Substitutions in a minibinder against a bacterial double zinc ribbon protein

The starting design was a 64-residue, three-helix minibinder set against a bacterial double zinc ribbon domain-containing protein. All structures and changes in binding described here come from computation, not measurement.

Target: MKEILTGIADIIFPPRCIACGELLERHDPLPFCPPCMAGIHFIGSPLCPRCGTPFPAAEGEDHLCGGCLITERPYAVARSVGRYEETLLTAIHRFKYRGKTGIGDLLSRIMADFADKTWDMTVFERILPVPLHRRRLRERGFNQAVILARGLSKRFNIPLDFTALRRDLFTPPQVGLDRKQRLANVRGAFTVAHPERIVGRRLLLVDDVYTTGSTLTECARVLIRAKAEAVAILTLARAVYDHDRPPEPAPTSLE

Starting binder: MMSREEKFRRVVETVRRVMRARGLDPGSDQIDLGVLLEASRQTGLSARTVREFWAEYRREEARR

Modelled complex:
């Protein structure tokens, strides 16, 4: 009975690719059509074990990237599902415009499956989304990171905390700024409102995209200064650039 | 099925290798979160088991 009703629902309202909108066969394991699946560039080894940036596939061992050799990171480890290009770029863009349509739930399942294969998630005591500034929340209507973090929280039974870390300081536009200027520009933008929830805890910090890492680095820095035991970072996608490349406006709205 | 002794040896070898790959001293007593998660992934053992075996190894090293 239930299988017949499920089959009828699939015929009437067939699932669609969240990147291009094309009809999907009901046996597709991910919510992407085959051409869009080919445009997903999942990140795996070889990669930087600290920040998760991938290396060309020519040689097979993980090693620290130049940036992580030179600069200490406040977070212990960062990982991303895939490269911020092609299919993932399109899916994340649609998520920002149509986040109330269930795209976020599907993306959070993809992120949760990646996390499950990547880490023993039982080490994490709290999941914290990167907060949006109130102005951006008003413009967009929601915080993508909260939706992703909620999906992870439900999947792994880890408490979601979206109030302990806050973004209260208005940050001027970062257009034309180099890496050092971008870090200075976000310095002080984040505060810990409830340090009792942070002290001594292993935390998972969640966002949709790791671009330059300035925002995520500053979030991790204030959490470590508030005496978190450790911070790990998880995102759907990351940009892969040369170390010193000037920042470009993301196709998504910048914070 | 691997014996406890084989699991212990694999954890110690893996943790030391992961520490070196991350630029950390393999003689460190404490295992940071990044090392813990990666060693757990590589060995297929839980993070709790990895931490417990590493603590046991470090206690044995301290007696020498």
């Amino acid at each position: 009975m239930k299988e017949i009703l499920t089959g009828i629902a699939d015929i009437i309202f067939p699932p669609r690719c969240i990147a291009c909108g094309e009809l999907l066969e009901r046996h597709d394991p991910l919510p992407f059509c085959p051409p869009c699946m080919a445009g997903i560039h999942f990140i795996g080894s070889p990669l930087c074990p600290r920040c998760g940036t991938p290396f060309p596939a020519a040689e097979g061992e993980d090693h620290l990237c130049g940036g992580c050799l030179i600069t200490e990171r406040p977070y212990a480890v960062a990982r991303s599902v895939g490269r911020y290009e092609e299919t993932l770029l399109t899916a994340i863009h649609r998520f920002k415009y149509r986040g109330k349509t269930g795209i976020g739930d599907l993306l959070s399942r993809i992120m949760a499956d990646f996390a499950d294969k990547t880490w023993d998630m039982t080490v994490f005591e709290r999941i914290l989304p990167v907060p949006l500034h109130r102005r951006r929340l008003r413009e967009r209507g929601f915080n993508q990171a909260v939706i992703l973090a909620r999906g992870l929280s439900k999947r792994f039974n880890i408490p979601l905390d979206f109030t302990a870390l806050r973004r209260d300081l208005f940050t001027p536009p970062q257009v034309g700024l180099d890496r050092k200027q971008r870090l200075a520009n976000v310095r002080g933008a984040f505060t810990v409102a409830h340090p009792e929830r942070i002290v001594g805890r292993r935390l998972l910090l969640v966002d949709d995209v790791y671009t330059t890492g300035s925002t995520l680095t500053e979030c991790a820095r204030v959490l470590i200064r508030a005496k978190a035991e450790a911070v790990a970072i998880l995102t759907l996608a990351r940009a892969v650039y040369d170390h010193d490349r000037p920042p470009e406006p993301a196709p998504t709205s910048l914070e | 099925m691997m014996s406890r002794e084989e699991k212990f040896r694999r954890v110690v070898e893996t943790v030391r290798r992961v520490m070196r790959a991350r630029g950390l001293d393999p003689g460190s007593d404490q295992i940071d979160l990044g090392v813990l998660l990666e060693a757990s992934r590589q060995t297929g053992l839980s993070a709790r088991t990895v931490r417990e075996f590493w603590a046991e190894y470090r206690r044995e090293e301290a007696r020498r």

On binder helix 2, L33 rested against target V123 and A230, L37 against W119 and V123, and R41 against T118. Binder A47, on helix 3, lay against target D120 and hydrogen-bonded to it through its own backbone. Binder R22, on helix 1, contacted target P49 and hydrogen-bonded to its backbone. Like charges sat close together in three places: binder R22 near target R50 and R79, binder E38 near target D62, and binder R51 near target R202.

Each variant carried substitutions in the binder and was compared with the reference, meaning the best design up to that point.

Owing to L33R, L36A and A47T together, the predicted complex weakened sharply. No reliable placement emerged for the binder. Putting a charge on a nonpolar patch, trimming a leucine that grazed target V123 and adding a branch beside D120 could each have contributed.

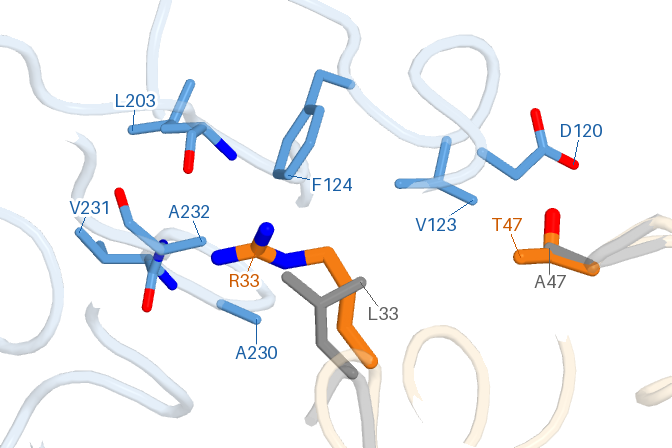
L33R and A47T overlaid on the earlier pose near target D120, V123 and A230, with old side chains gray, new ones orange and target residues blue. Dashes in these pictures mark polar contacts in a single prediction; the text follows the consensus of the predictions, so the two can differ.

For the E38P variant, predicted affinity fell relative to the reference. It removed an acid near target D62, but the binding mode became uncertain. Proline lacks a backbone amide hydrogen and probably disturbed helix 2.

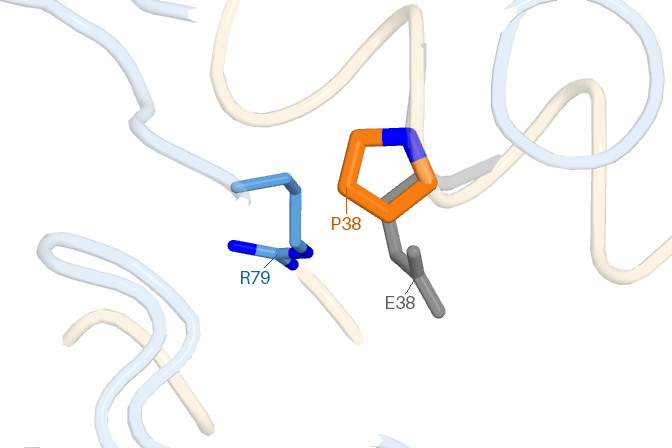
E38P with target R79.

In the presence of L33M, modelled binding appeared greatly diminished. Leucine's fit against target V123 and A230 gave way to an unresolved pose. Methionine is also hydrophobic, so its longer, unbranched shape was the likelier problem.

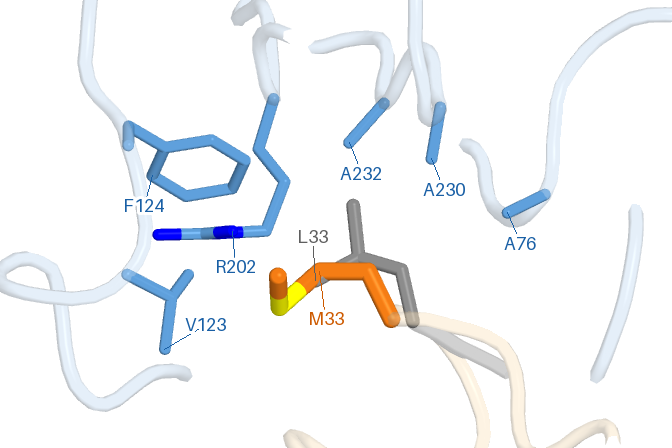
L33M overlaid on the earlier pose near target V123, F124 and A230.

Consider G34M, which worsened predicted binding. The glycine, on helix 2, had only brushed target A76 and V77, and the variant could not be placed with confidence. There may be little room for a side chain there.

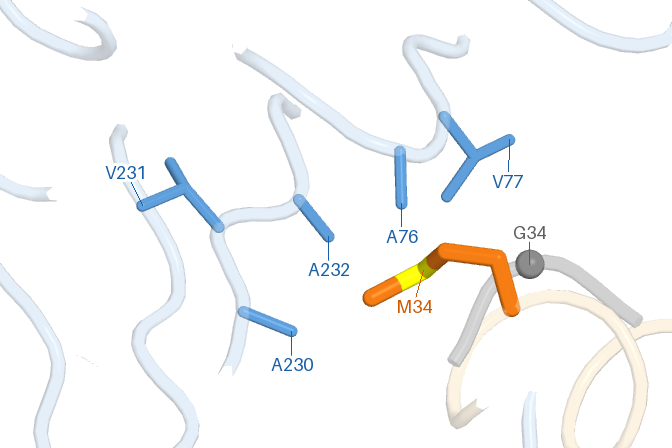
G34M with target A76, V77 and A230.

Owing to L37W, the modelled complex became much weaker. Leucine had nestled against target W119 and V123, whereas tryptophan gave no dependable pose, perhaps because its rigid double ring was too large.

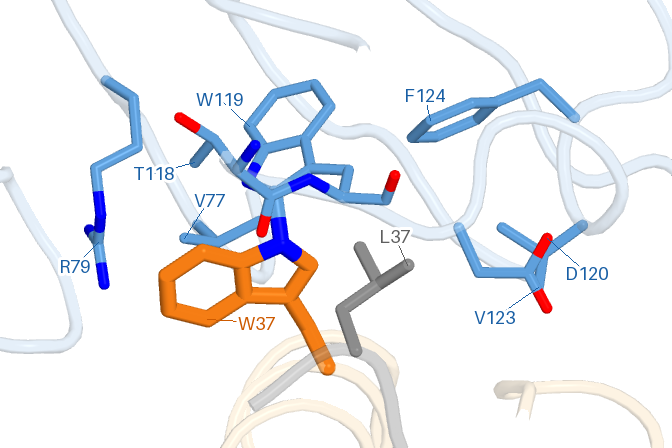
L37W with target W119, D120 and V123.

For the L24F variant, predicted affinity rose. This loop leucine had made no lasting contact, while phenylalanine lightly touched target R50, and aromatic rings can pair well with arginine. Elsewhere, binder R22 lost its hydrogen bond, R41 loosened from target T118, and E38 no longer sat near target D62. Either the new contact or that eased repulsion may have helped. This variant became the reference.

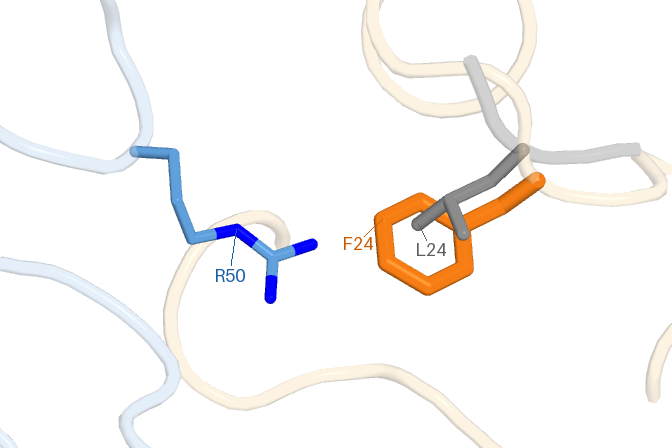
L24F with target R50.

In the presence of A21R, computed binding appeared unaffected. Alanine on helix 1 had no steady partner, and arginine only grazed target E61, apparently too little for the opposite charges to matter. It was not kept.

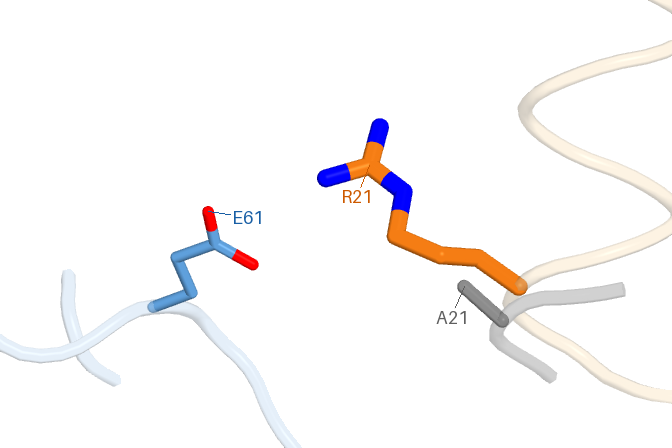
A21R with target E61.

Consider E60R, which improved predicted binding. Neither residue at this helix 3 position made steady contact with the target, so the contacts do not explain the gain. E60R joined L24F in the reference.

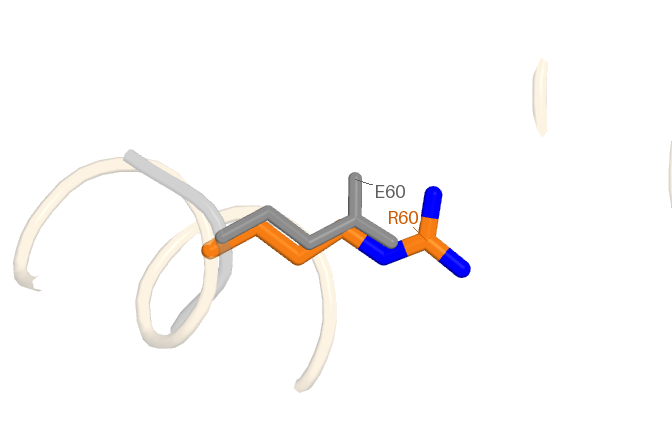
E60R, with no target residue close enough to draw.

With R9E, V11A and R63A, the predicted complex held together about as before. These positions on helices 1 and 3 stayed off the interface, which fits the lack of effect. The reference was unchanged.

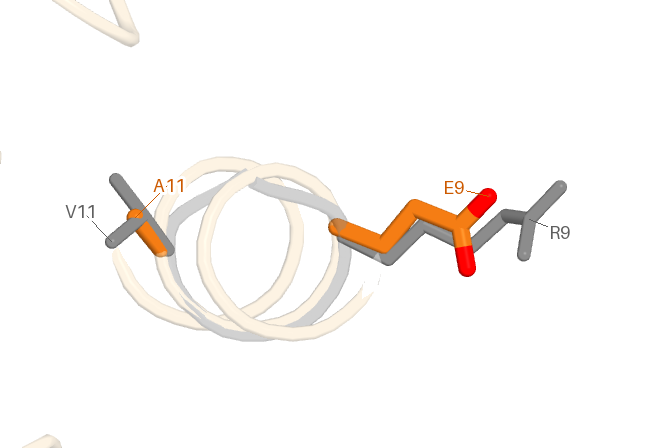
R9E and V11A, with no target residue close enough to draw.

For the variant combining L33M, L37F and A47G, predicted affinity fell steeply. It altered the side chains facing target V123, A230, W119 and D120, and no trustworthy pose remained. L33M had been damaging alone, so this said little about the other two.

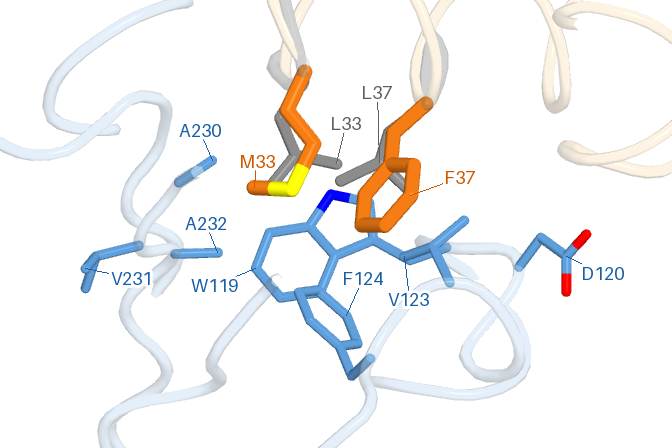
L33M and L37F overlaid on the earlier pose near target W119, V123 and A230.

In the presence of A47L, modelled binding appeared severely diminished, with the binder's position left in doubt. Alanine's small size probably let the backbone come close enough to hydrogen-bond with target D120, an approach leucine could obstruct.

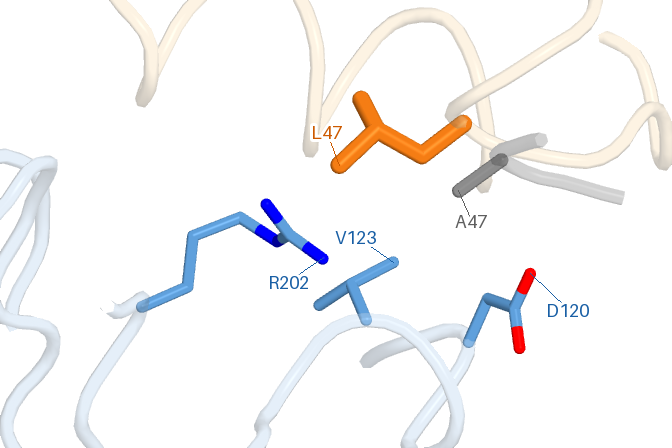
A47L with target D120, V123 and R202.

Consider F24L, L33I and R41A, which together left predicted binding about the same. Isoleucine kept the contacts with target V123 and A230 and added F124 and R202. Position 24 lost its touch on target R50, while alanine grazed T118 as arginine had. Binder R22 hydrogen-bonded to the backbones of target P49 and A76 but came near R50 again, and binder R51 lost a salt bridge that the reference had made with target E229. Gains and losses may have cancelled, and the set was not adopted.

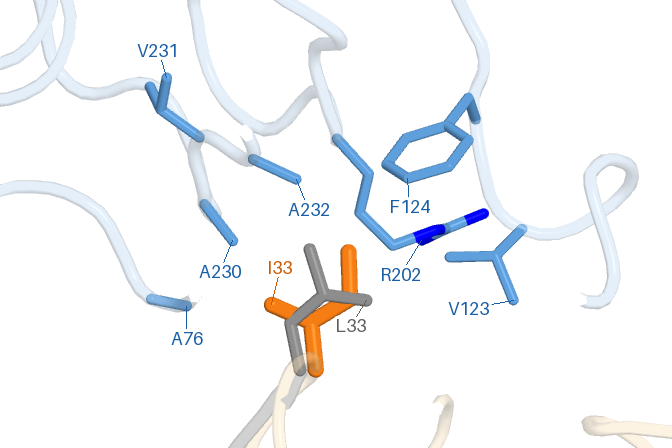
L33I with target V123, F124, R202 and A230.

Owing to R22M, R41Q and S46P, the predicted complex strengthened greatly. Methionine kept the contact with target P49 without holding a positive charge near R79. Binder E38 now formed a salt bridge with R79, though it was also back near D62. Glutamine skimmed target K117 and T118, and proline, in the loop before helix 3, touched D120 as lightly as serine had. Better charge matching and a stiffer loop are plausible reasons, but no substitution was tested alone. All three entered the reference.

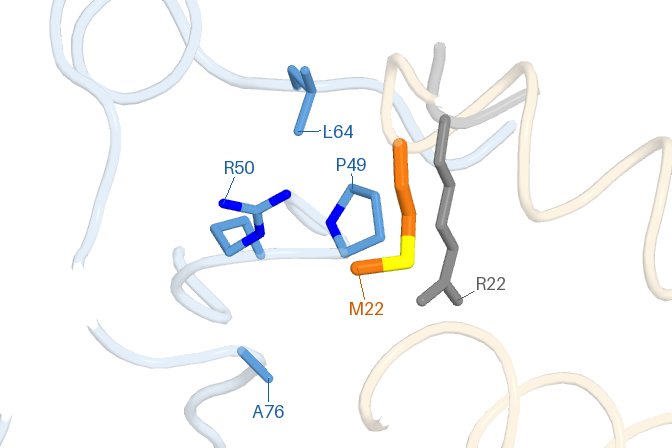
R22M with target P49, R50, L64 and A76.

For the S3T variant, predicted affinity stayed level. Neither of these similar side chains, near the binder's N-terminus, engaged the target, and the change was dropped.

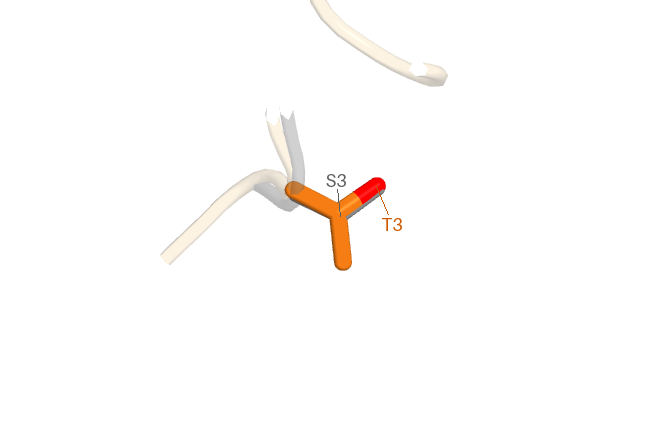
S3T, with no target residue close enough to draw.

In the presence of L33R alone, computed binding appeared drastically diminished, and no convincing pose was found. Arginine is long and charged, presumably a poor match for the nonpolar surface of target V123 and A230 that leucine had covered.

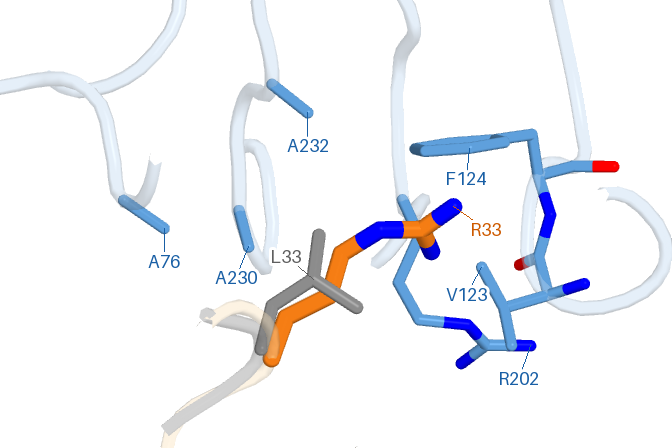
L33R overlaid on the earlier pose near target V123, F124 and A230.

Consider G34E, which made predicted binding far worse. Glycine's light touch on target A76 and V77 was replaced by an uncertain binding mode. As with methionine, crowding seems likely, here perhaps compounded by burying a charge.

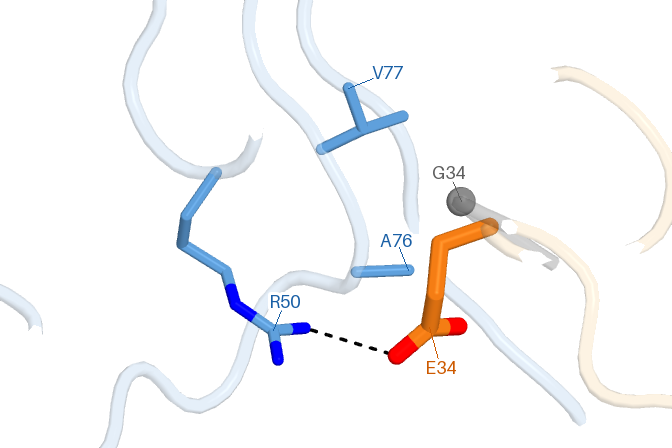
G34E with target R50, A76 and V77.

The best design overall carried R22M, L24F, R41Q, S46P and E60R. It was predicted to bind far better than the start, with a confidently modelled interface in which binder F24 now lay against target R50.

Final binder: MMSREEKFRRVVETVRRVMRAMGFDPGSDQIDLGVLLEASQQTGLPARTVREFWAEYRRREARR

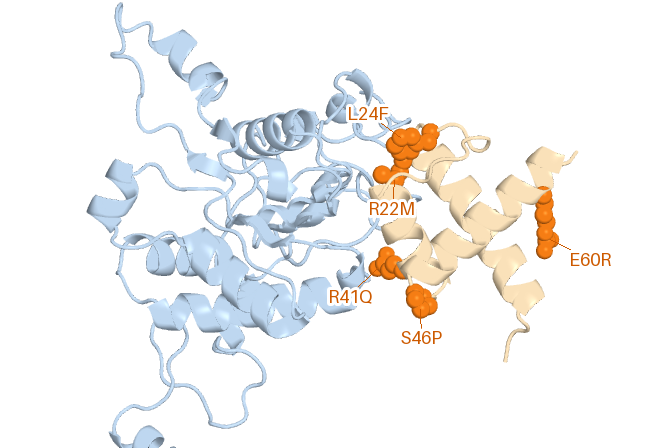
The final complex, with the target pale blue, the binder pale orange and side chains that differ from the start as orange spheres.

For this target, the predictions favor a compact nonpolar center. Binder position 33 wants a branched aliphatic side chain against target V123 and A230: leucine, or possibly isoleucine, which was tolerated alongside other changes. They also favor leucine at 37 against target W119 and V123, glycine at 34 beside A76 and V77, and alanine at 47 with its backbone bonded to D120.

Around that center, they favor phenylalanine at binder position 24 against target R50 and an intact helix at 38, where glutamate can pair with target R79. Uncharged methionine at 22 against target P49, glutamine at 41 and proline at 46 are supported only as a group, and arginine at 60 is favored without an evident contact. The changes to avoid are long or charged side chains at 33 and 34, added bulk at 37 and 47, and proline at 38.